Nanobody recognition of a fungal glucosamine 6-phosphate N-acetyltransferase

The target was glucosamine 6-phosphate N-acetyltransferase from Aureobasidium pullulans.

Target sequence: MKTKGKEWYHCIVIDDGEKIIGAATMIVDRKFIQNFTTIAHVEEVCISSSHQKQGLGLLLINALNALAMESLGVDKLILNCSEDNVGFYEKCGYERAGVQMRVERKKKK

Starting nanobody, numbered sequentially along the chain: QVQLQESGGGLVQAGGSLRLSCAASGYSLSYLDMGWYRQAPGKEREFVAAITTSGITEYADSVKGRFTISRDNAKNTVYLQMNSLKPEDTAVYYCAALTPGRRLRRYWGQGTQVTVSS

The predicted pose of the binder on its target:
């Protein structure tokens, strides 16, 4: 039986009977600053290029949200997306919450 | 195993309306994300509409405003109301279901023919 080493990482796939045509992943994290609120970070969302425009993104995210909130007790899901995808995620129940900031290691060589 | 049976197809004049039904068996509809797809002769199967277990819908651009997907969990049936039909809507219409879990499996119905005459 697999144990707790897998509880922070979750993947949902779409199986079209012959191959995997979509996948989404999330990282489950417990935040101490919000009274131990459990947050899932949605990371990799992809649909096979040959199966795009088939409504699969909506179905995949709906399934991921249900797994997180109904089965795993996650209190909120967060993600980063391009401006072009904001409308899609709003339809999936997400709202704008902030902006991504980053710094990258400078190339020394 | 999810089994899906479409019905309600037929011949209709342009501008007319038709309601397709998809009866699910072997699984409760309340746990299924459902969709409608169509395939015209010589073309690839294309997306028409989808509805999640929570009732969120999505439509292909070509049918927005004319088609409505809905579900009746008590009857274990999903519907596609098609209004303002055009000859280019002529196709075999397929119902599809996605079962829940970490591996979402897609199941297909047998299809129902819709023919829109001009």
């Amino acid at each position: 039986m697999k144990t707790k080493g897998k509880e922070w990482y979750h993947c949902i796939v779409i199986d079209d009977g012959e191959k995997i045509i979509g996948a989404a992943t999330m990282i489950v994290d417990r935040k101490f600053i919000q009274n131990f609120t459990t947050i899932a970070h949605v990371e990799e969302v992809c649909i096979s290029s040959s199966h795009q425009k088939q409504g699969l993104g909506l179905l995949l995210i709906n399934a991921l949200n249900a797994l997180a909130m109904e089965s795993l007790g996650v209190d909120k899901l967060i993600l980063n997306c391009s401006e072009d995808n904001v409308g899609f995620y709003e339809k999936c129940g997400y709202e704008r919450a902030g902006v991504q900031m980053r710094v990258e290691r400078k190339k020394k060589k | 195993q999810v089994q899906l049976q479409e019905s309600g197809g037929g011949l209709v004049q342009a501008g007319g309306s038709l309601r397709l039904s998809c009866a699910a068996s072997g699984y409760s509809l309340s746990y299924l994300d459902m969709g409608w797809y169509r395939q015209a002769p010589g073309k690839e199967r294309e997306f028409v509409a989808a509805i999640t277990t929570s009732g969120i819908t999505e439509y292909a651009d070509s049918v927005k405003g004319r088609f409505t997907i809905s579900r009746d969990n008590a009857k274990n049936t999903v519907y596609l109301q098609m209004n303002s039909l055009k000859p280019e809507d002529t196709a075999v219409y397929y119902c599809a279901a996605l079962t829940p879990g970490r591996r979402l499996r897609r199941y297909w119905g047998q299809g129902t023919q819709v023919t829109v005459s001009s």

All structures and outcomes described here were computed predictions, not laboratory measurements.

Design 1. Following the change of binder Arg102 to Trp, the target was predicted to be bound better than by the starting nanobody. This CDR3 arginine had hydrogen-bonded to target His10 and lain against Leu67. Tryptophan kept the backbone hydrogen bonding to target Val13 and spread across His10, Cys11 and Ile12 on a strand and the helical Leu64, Leu67 and Leu72. Its broad ring probably suited this largely nonpolar patch. The design became the reference, the basis for further changes.

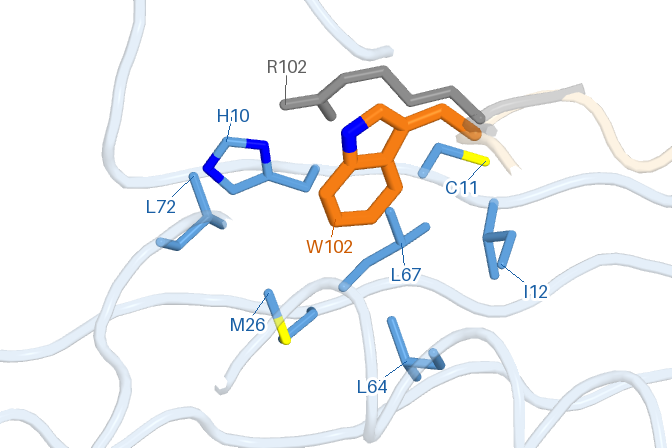
Binder Arg102 to Trp, with the old side chain in gray, the new in orange, and target residues including His10, Ile12, Leu67 and Leu72 in blue. These views use one predicted model apiece and draw its polar contacts as dashes; some don't hold up in repeat predictions, and the text doesn't count them.

Design 2. When binder Leu104 to Phe and Arg106 to Met were introduced into the reference, predicted binding declined sharply. In CDR3, Leu104 had nestled against target Ile12, Ile14, Leu60 and Ala63, its backbone paired with Val13 and Asp15. Arg106 had hydrogen-bonded to target Gln54 and, backbone to backbone, to Asp15. The variant could not be placed reliably, and either change might have been responsible.

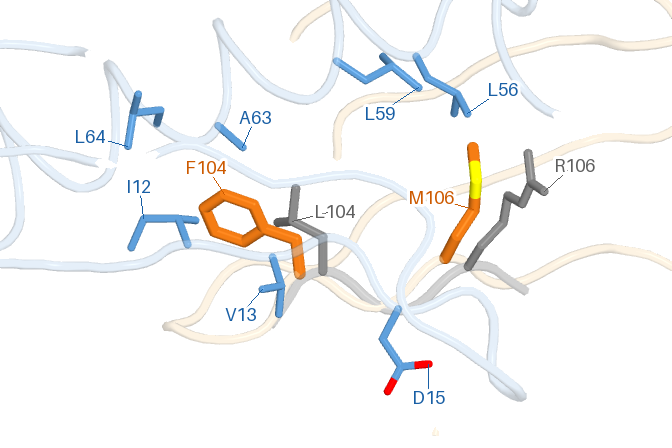
Binder Leu104 to Phe and Arg106 to Met, with target Ile12, Asp15, Leu56 and Ala63.

Design 3. Binder Leu104 to Phe was modeled alone, and it appeared to impair binding severely. Again no dependable binding arrangement emerged, so phenylalanine was sufficient for a large loss. The space between the target's strand and helix may have been ill-shaped for a rigid ring.

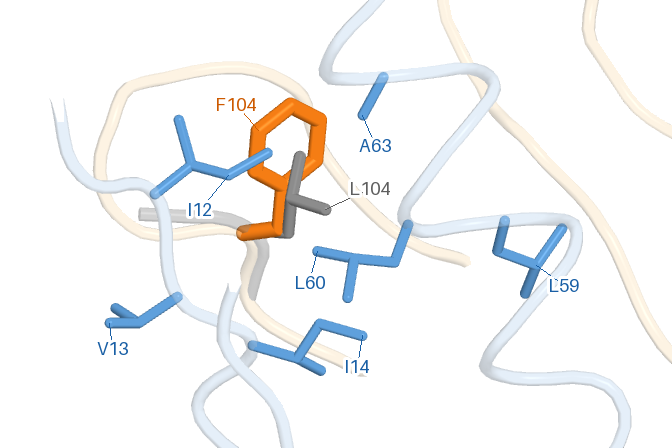
Binder Leu104 to Phe, with target Ile12, Ile14, Leu60 and Ala63.

Design 4. Following binder Thr57 to Ser and Leu98 to Ile, the target was expected to be bound worse than by the reference. In CDR2, serine lacked the backbone hydrogen bond that threonine had made to target Lys91. In CDR3, isoleucine rested on target Leu59 as leucine had. The lost bond was a plausible cause, but the two changes were not separated.

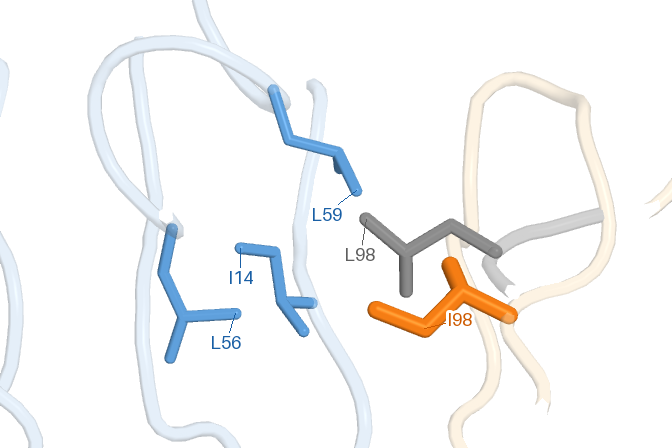
Binder Leu98 to Ile, with target Ile14, Leu56 and Leu59.

Design 5. When binder Leu98 to Lys was introduced, computed binding fell steeply, and the complex had no trustworthy structure. Leucine had supplied a nonpolar partner for target Leu59, and a charged group was probably costly to bury there.

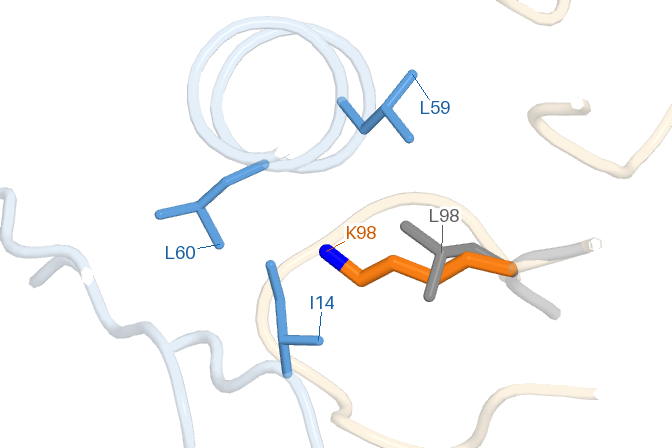
Binder Leu98 to Lys, laid onto the earlier design's pose, with target Ile14, Leu59 and Leu60.

Design 6. The change modeled was binder Trp102 to Ile, and it appeared to weaken binding greatly. Backbone bonding to target Val13 survived, but all of tryptophan's side-chain packing vanished. New contacts from binder Leu104 to target Val13 and binder Arg105 to target Asp15 did not compensate. Being nonpolar was evidently not enough at position 102, which also seemed to require reach.

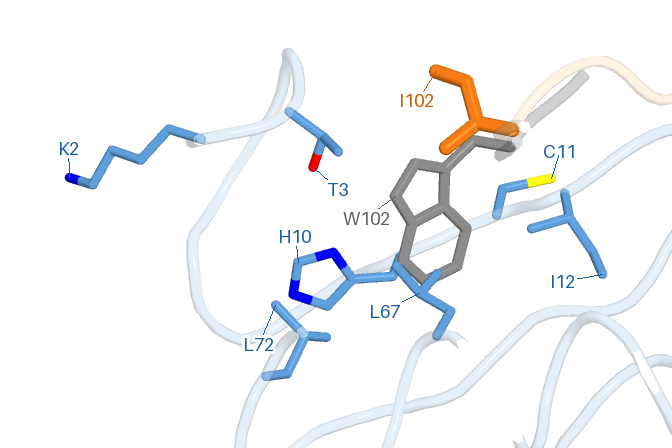
Binder Trp102 to Ile, with target His10, Ile12, Leu67 and Leu72.

Design 7. Following binder Thr52 to Asn and Leu104 to Lys, the target was predicted to be bound far worse. Thr52, in CDR2, had lain against target Leu58 and Asn62. The variant's position was too uncertain to assign contacts. A charge beside target Ile12 and Ile14 was a likely liability, although Asn52 may have contributed.

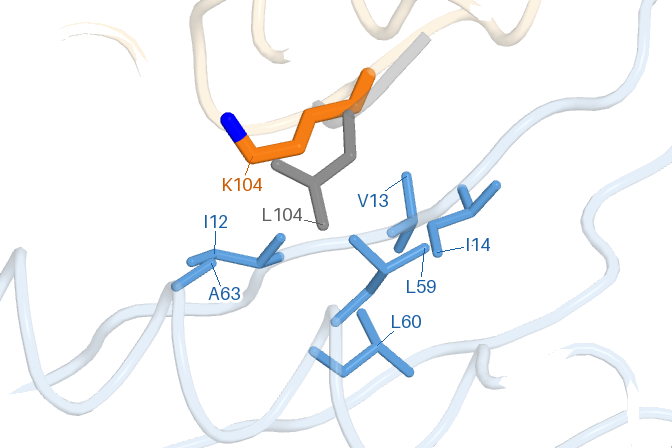
Binder Leu104 to Lys, with target Ile12, Ile14, Leu60 and Ala63.

Design 8. When binder Thr52 to Tyr and Leu104 to Gly were introduced, modeled binding dropped markedly, again without a credible docking position. Tyrosine might have crowded the target helix at Leu58 and Asn62, while glycine removed the side chain that had covered target Ile12 and Ile14. Neither effect was isolated.

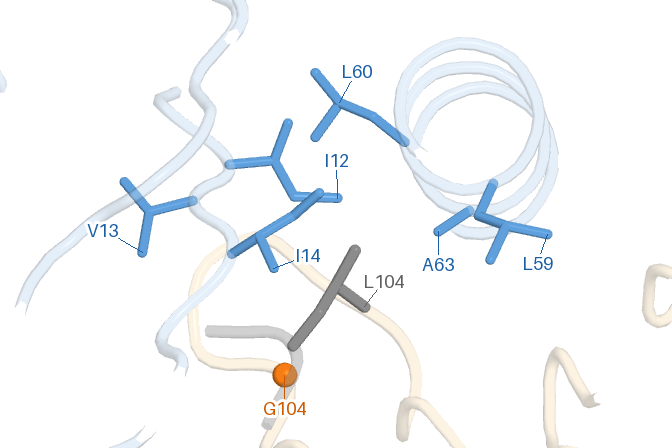
Binder Leu104 to Gly, laid onto the earlier design's pose, with target Ile12, Ile14 and Leu60.

Design 9. Binder Ile56 to Pro and Arg106 to Lys were modeled together and appeared to impair binding. In CDR2, proline only grazed target Leu58 and Lys91, where isoleucine had packed. Lys106 kept the charge and the backbone pairing with target Asp15 but lost the hydrogen bond to Gln54. Either loss could have outweighed a new hydrogen bond from binder Thr53 to target Asn62.

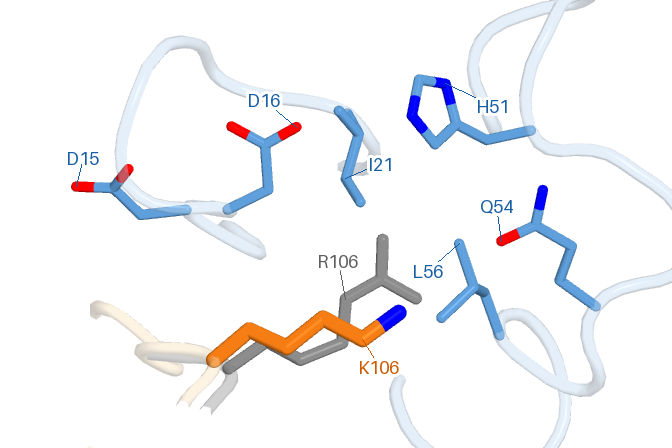
Binder Arg106 to Lys, with target Asp15, Asp16, Gln54 and Leu56.

Design 10. Following binder Glu58 to Tyr, the target was predicted to be bound better than by the reference. This CDR2 glutamate had scarcely reached the target. Tyrosine lay against target Leu58 and Lys91 and hydrogen-bonded to Asn62 and the Lys91 backbone, a ring with a polar tip apparently suiting this mixed surface. It largely took over from its neighbors: binder Thr52 and Ile56 lost contact with target Leu58, and binder Thr57 lost its bond to target Lys91. This design became the reference.

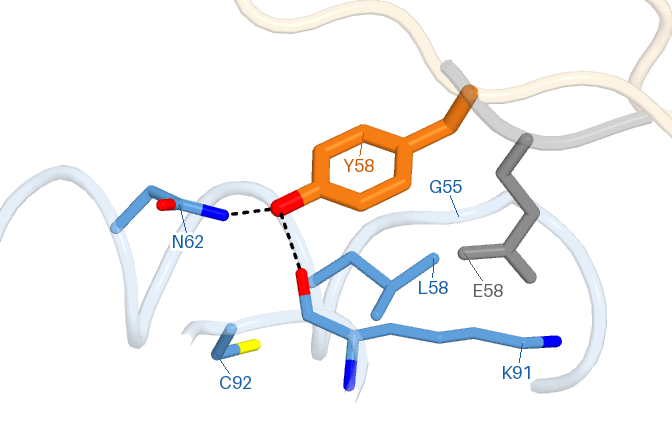
Binder Glu58 to Tyr, with target Leu58, Asn62 and Lys91.

Design 11. When binder Asp33 to Phe was introduced, predicted binding held about steady. The CDR1 aspartate had touched target Leu59, whereas phenylalanine met Asn62 and Ala63 further along the helix. The exchange seemed roughly even and was not carried forward.

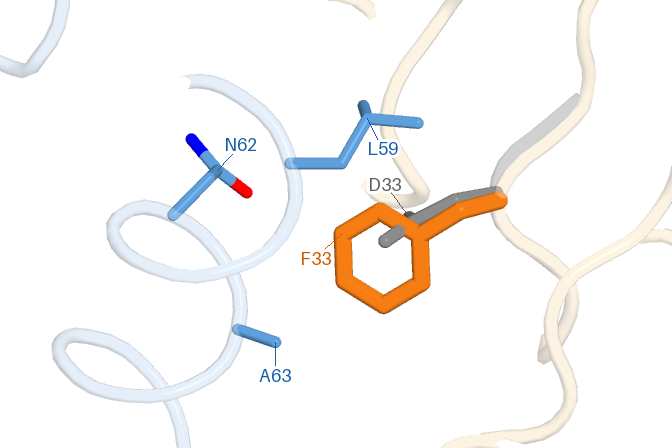
Binder Asp33 to Phe, with target Leu59, Asn62 and Ala63.

Design 12. The changes modeled were binder Arg105 to Asn and Arg106 to Gly, and they appeared to damage binding badly. Arg105 had lain against target Asp15 and Gly17, while Arg106 now touched target Leu56 besides bonding to Asp15 and Gln54. No convincing complex was obtained. Removing long, positive side chains near the target's acidic Asp15 and Asp16 was a plausible cause, though their shares were unknown.

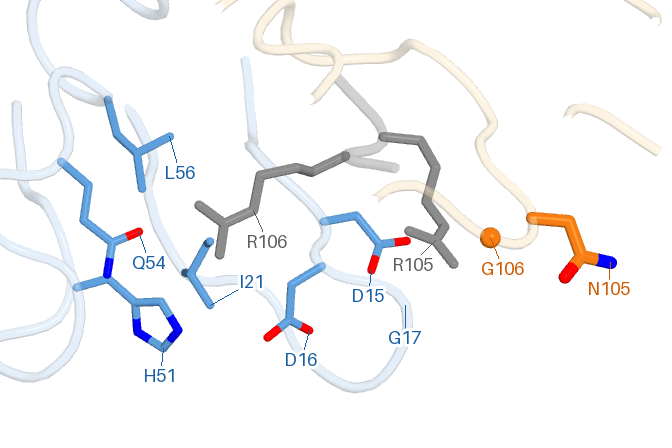
Binder Arg105 to Asn and Arg106 to Gly, laid onto the earlier design's pose, with target Asp15, Gly17 and Gln54.

Design 13. Following binder Trp102 to Lys, the target was expected to be bound worse. Much like the original arginine, lysine hydrogen-bonded to target His10, touched Leu67 and kept the backbone link to Val13. It left target Cys11, Ile12, Leu64 and Leu72 uncovered, suggesting that length recovered only part of what the ring provided.

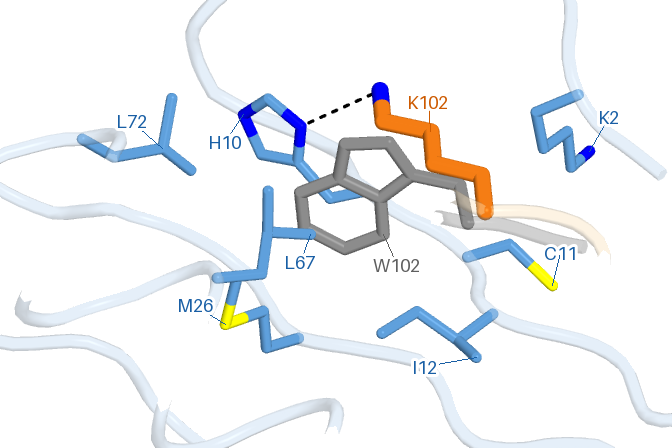
Binder Trp102 to Lys, with target His10, Ile12, Leu67 and Leu72.

Design 14. When binder Leu104 to Phe was introduced into the Tyr58-bearing reference, computed binding declined sharply. This time contacts could be assigned. Phenylalanine retained the backbone pairing and target Ile12, Ile14 and Ala63, but exchanged Leu60 for Leu67. Binder Trp102 gained target Met26, and binder Arg105 lost target Asp15. The ring may have shifted the loop, though these modest differences did not explain so large a decline.

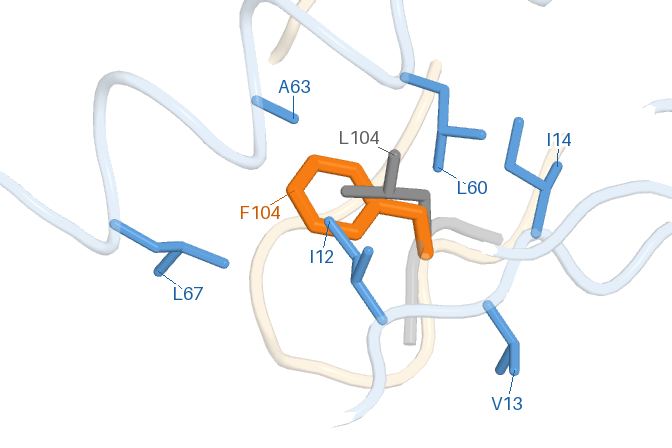
Binder Leu104 to Phe, with target Ile12, Ile14, Leu60 and Leu67.

Design 15. Binder Leu104 to Pro was modeled, and it appeared to leave binding essentially unaffected. Proline still covered target Ile12 and Ile14 and bonded to the Asp15 backbone. It gave up target Leu60 and Ala63 and, lacking an amide hydrogen, the link to Val13. Binder Arg103 and Ala50 also lost packing, while binder Leu98 gained target Ile14. Proline's rigidity may have offset the losses, but the contacts left this unclear. The reference kept leucine.

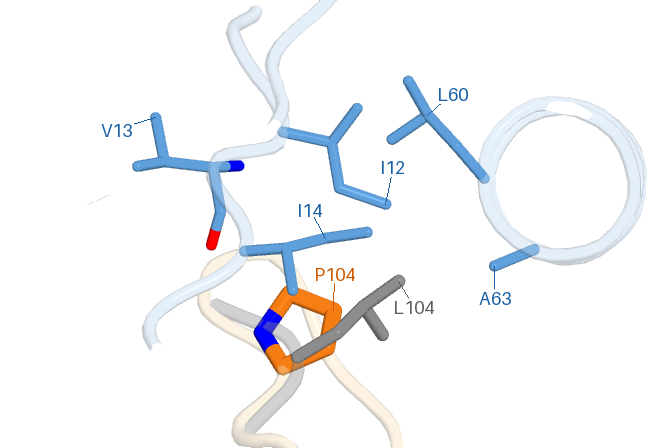
Binder Leu104 to Pro, with target Ile12, Val13, Ile14 and Leu60.

Design 16. Following binder Leu104 to Arg and Arg106 to Gln, the target was predicted to be bound far worse. Both positions kept their backbone bonds. Arg104, however, brought a charge against target Ile12, Ile14 and Ala63, and Gln106 lacked the contacts with target Gln54 and Leu56. Binder Tyr58 also released target Lys91, and binder Trp102 left target His10. Either change might have unsettled the wider interface.

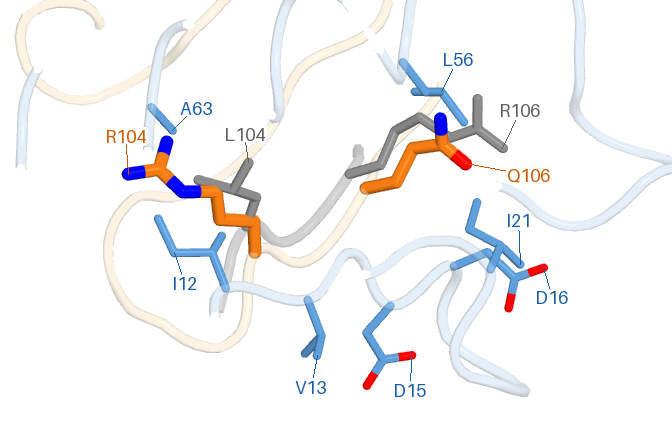
Binder Leu104 to Arg and Arg106 to Gln, with target Ile12, Asp15, Leu56 and Ala63.

Design 17. When binder Gly101 to Ser and Arg103 to Tyr were introduced into CDR3, modeled binding fell greatly. Serine, like glycine, hardly met the target. Tyrosine kept the packing on target Val13 and Asp15 and added Ile20, but replaced the salt bridge to Asp15 with a hydrogen bond. Binder Trp102 lost target Cys11. The missing charge pair or the loss of glycine's flexibility could have been responsible.

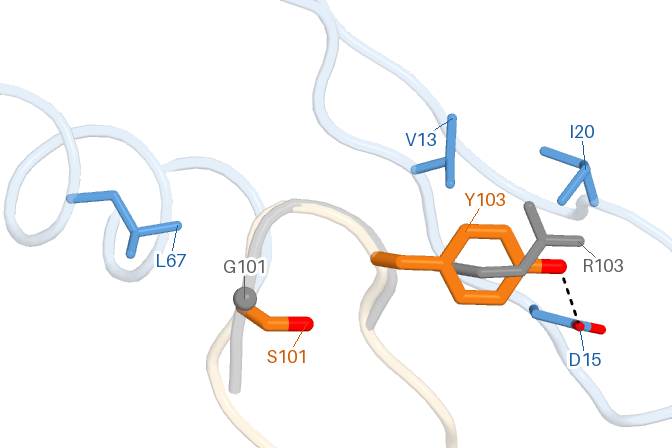
Binder Gly101 to Ser and Arg103 to Tyr, with target Val13, Asp15, Ile20 and Leu67.

Design 18. Binder Asp33 to Glu and Leu104 to Gln were modeled together and appeared to enhance binding. Glutamate touched target Leu59 as aspartate had. Glutamine, uncharged and close to leucine in size, kept target Ile12 and Ile14 and the backbone pairing with Val13 and Asp15, but lost Leu60 and Ala63. Binder Leu98 gained target Ile14. These contacts did not clearly explain the gain, and neither change could be credited alone. Both were retained.

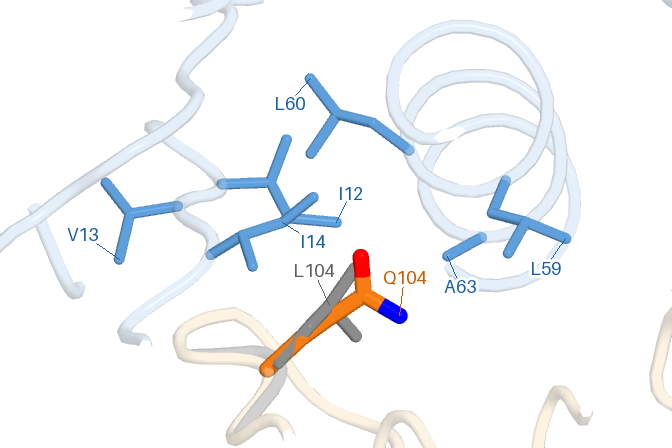
Binder Leu104 to Gln, with target Ile12, Val13, Ile14 and Leu60.

Design 18 was the best overall, carrying Glu33, Tyr58, Trp102 and Gln104. Its interface was modeled with confidence, and it was predicted to bind far better than the starting nanobody.

Final sequence: QVQLQESGGGLVQAGGSLRLSCAASGYSLSYLEMGWYRQAPGKEREFVAAITTSGITYYADSVKGRFTISRDNAKNTVYLQMNSLKPEDTAVYYCAALTPGWRQRRYWGQGTQVTVSS

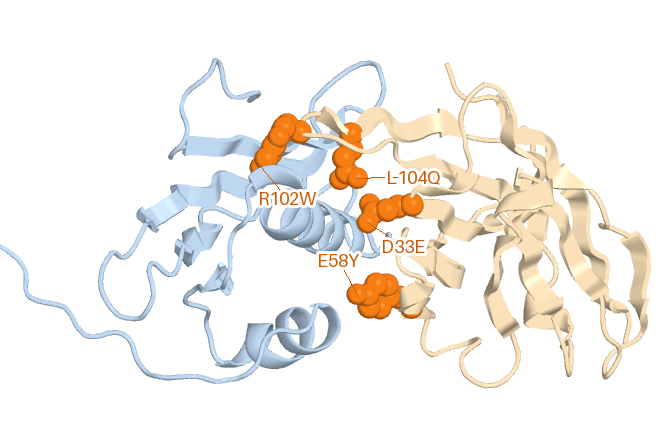
The final complex, with the target in pale blue, the binder in pale orange and side chains that differ from the start as orange spheres.

The predictions favored a CDR3 that paired its backbone with target Val13 and Asp15 and set a broad aromatic side chain, Trp102, across the patch around target Ile12, Leu64, Leu67 and Leu72. Isoleucine or lysine there was inferior. Binder position 104 accepted uncharged side chains of moderate size over target Ile12 and Ile14: leucine, proline or, alongside Glu33, glutamine. Phenylalanine was strongly disfavored, as were designs containing lysine, arginine or glycine there, although those three came only with other changes. The same caveat applied to the apparent preference for binder arginines at 103, 105 and 106, around target Asp15 and Gln54.

Along the target's helices, the predictions favored binder Tyr58, combining packing with hydrogen bonds at target Leu58, Asn62 and Lys91, and nonpolar binder Leu98 against target Leu59. Binder position 33 was tolerant, and framework Tyr37 and Phe47, which met the target around Gln54, were never varied. The features to avoid were a small side chain at 102, an aromatic ring at 104, lysine at 98 and, less certainly, a positive charge at 104 or the loss of the CDR3 arginines.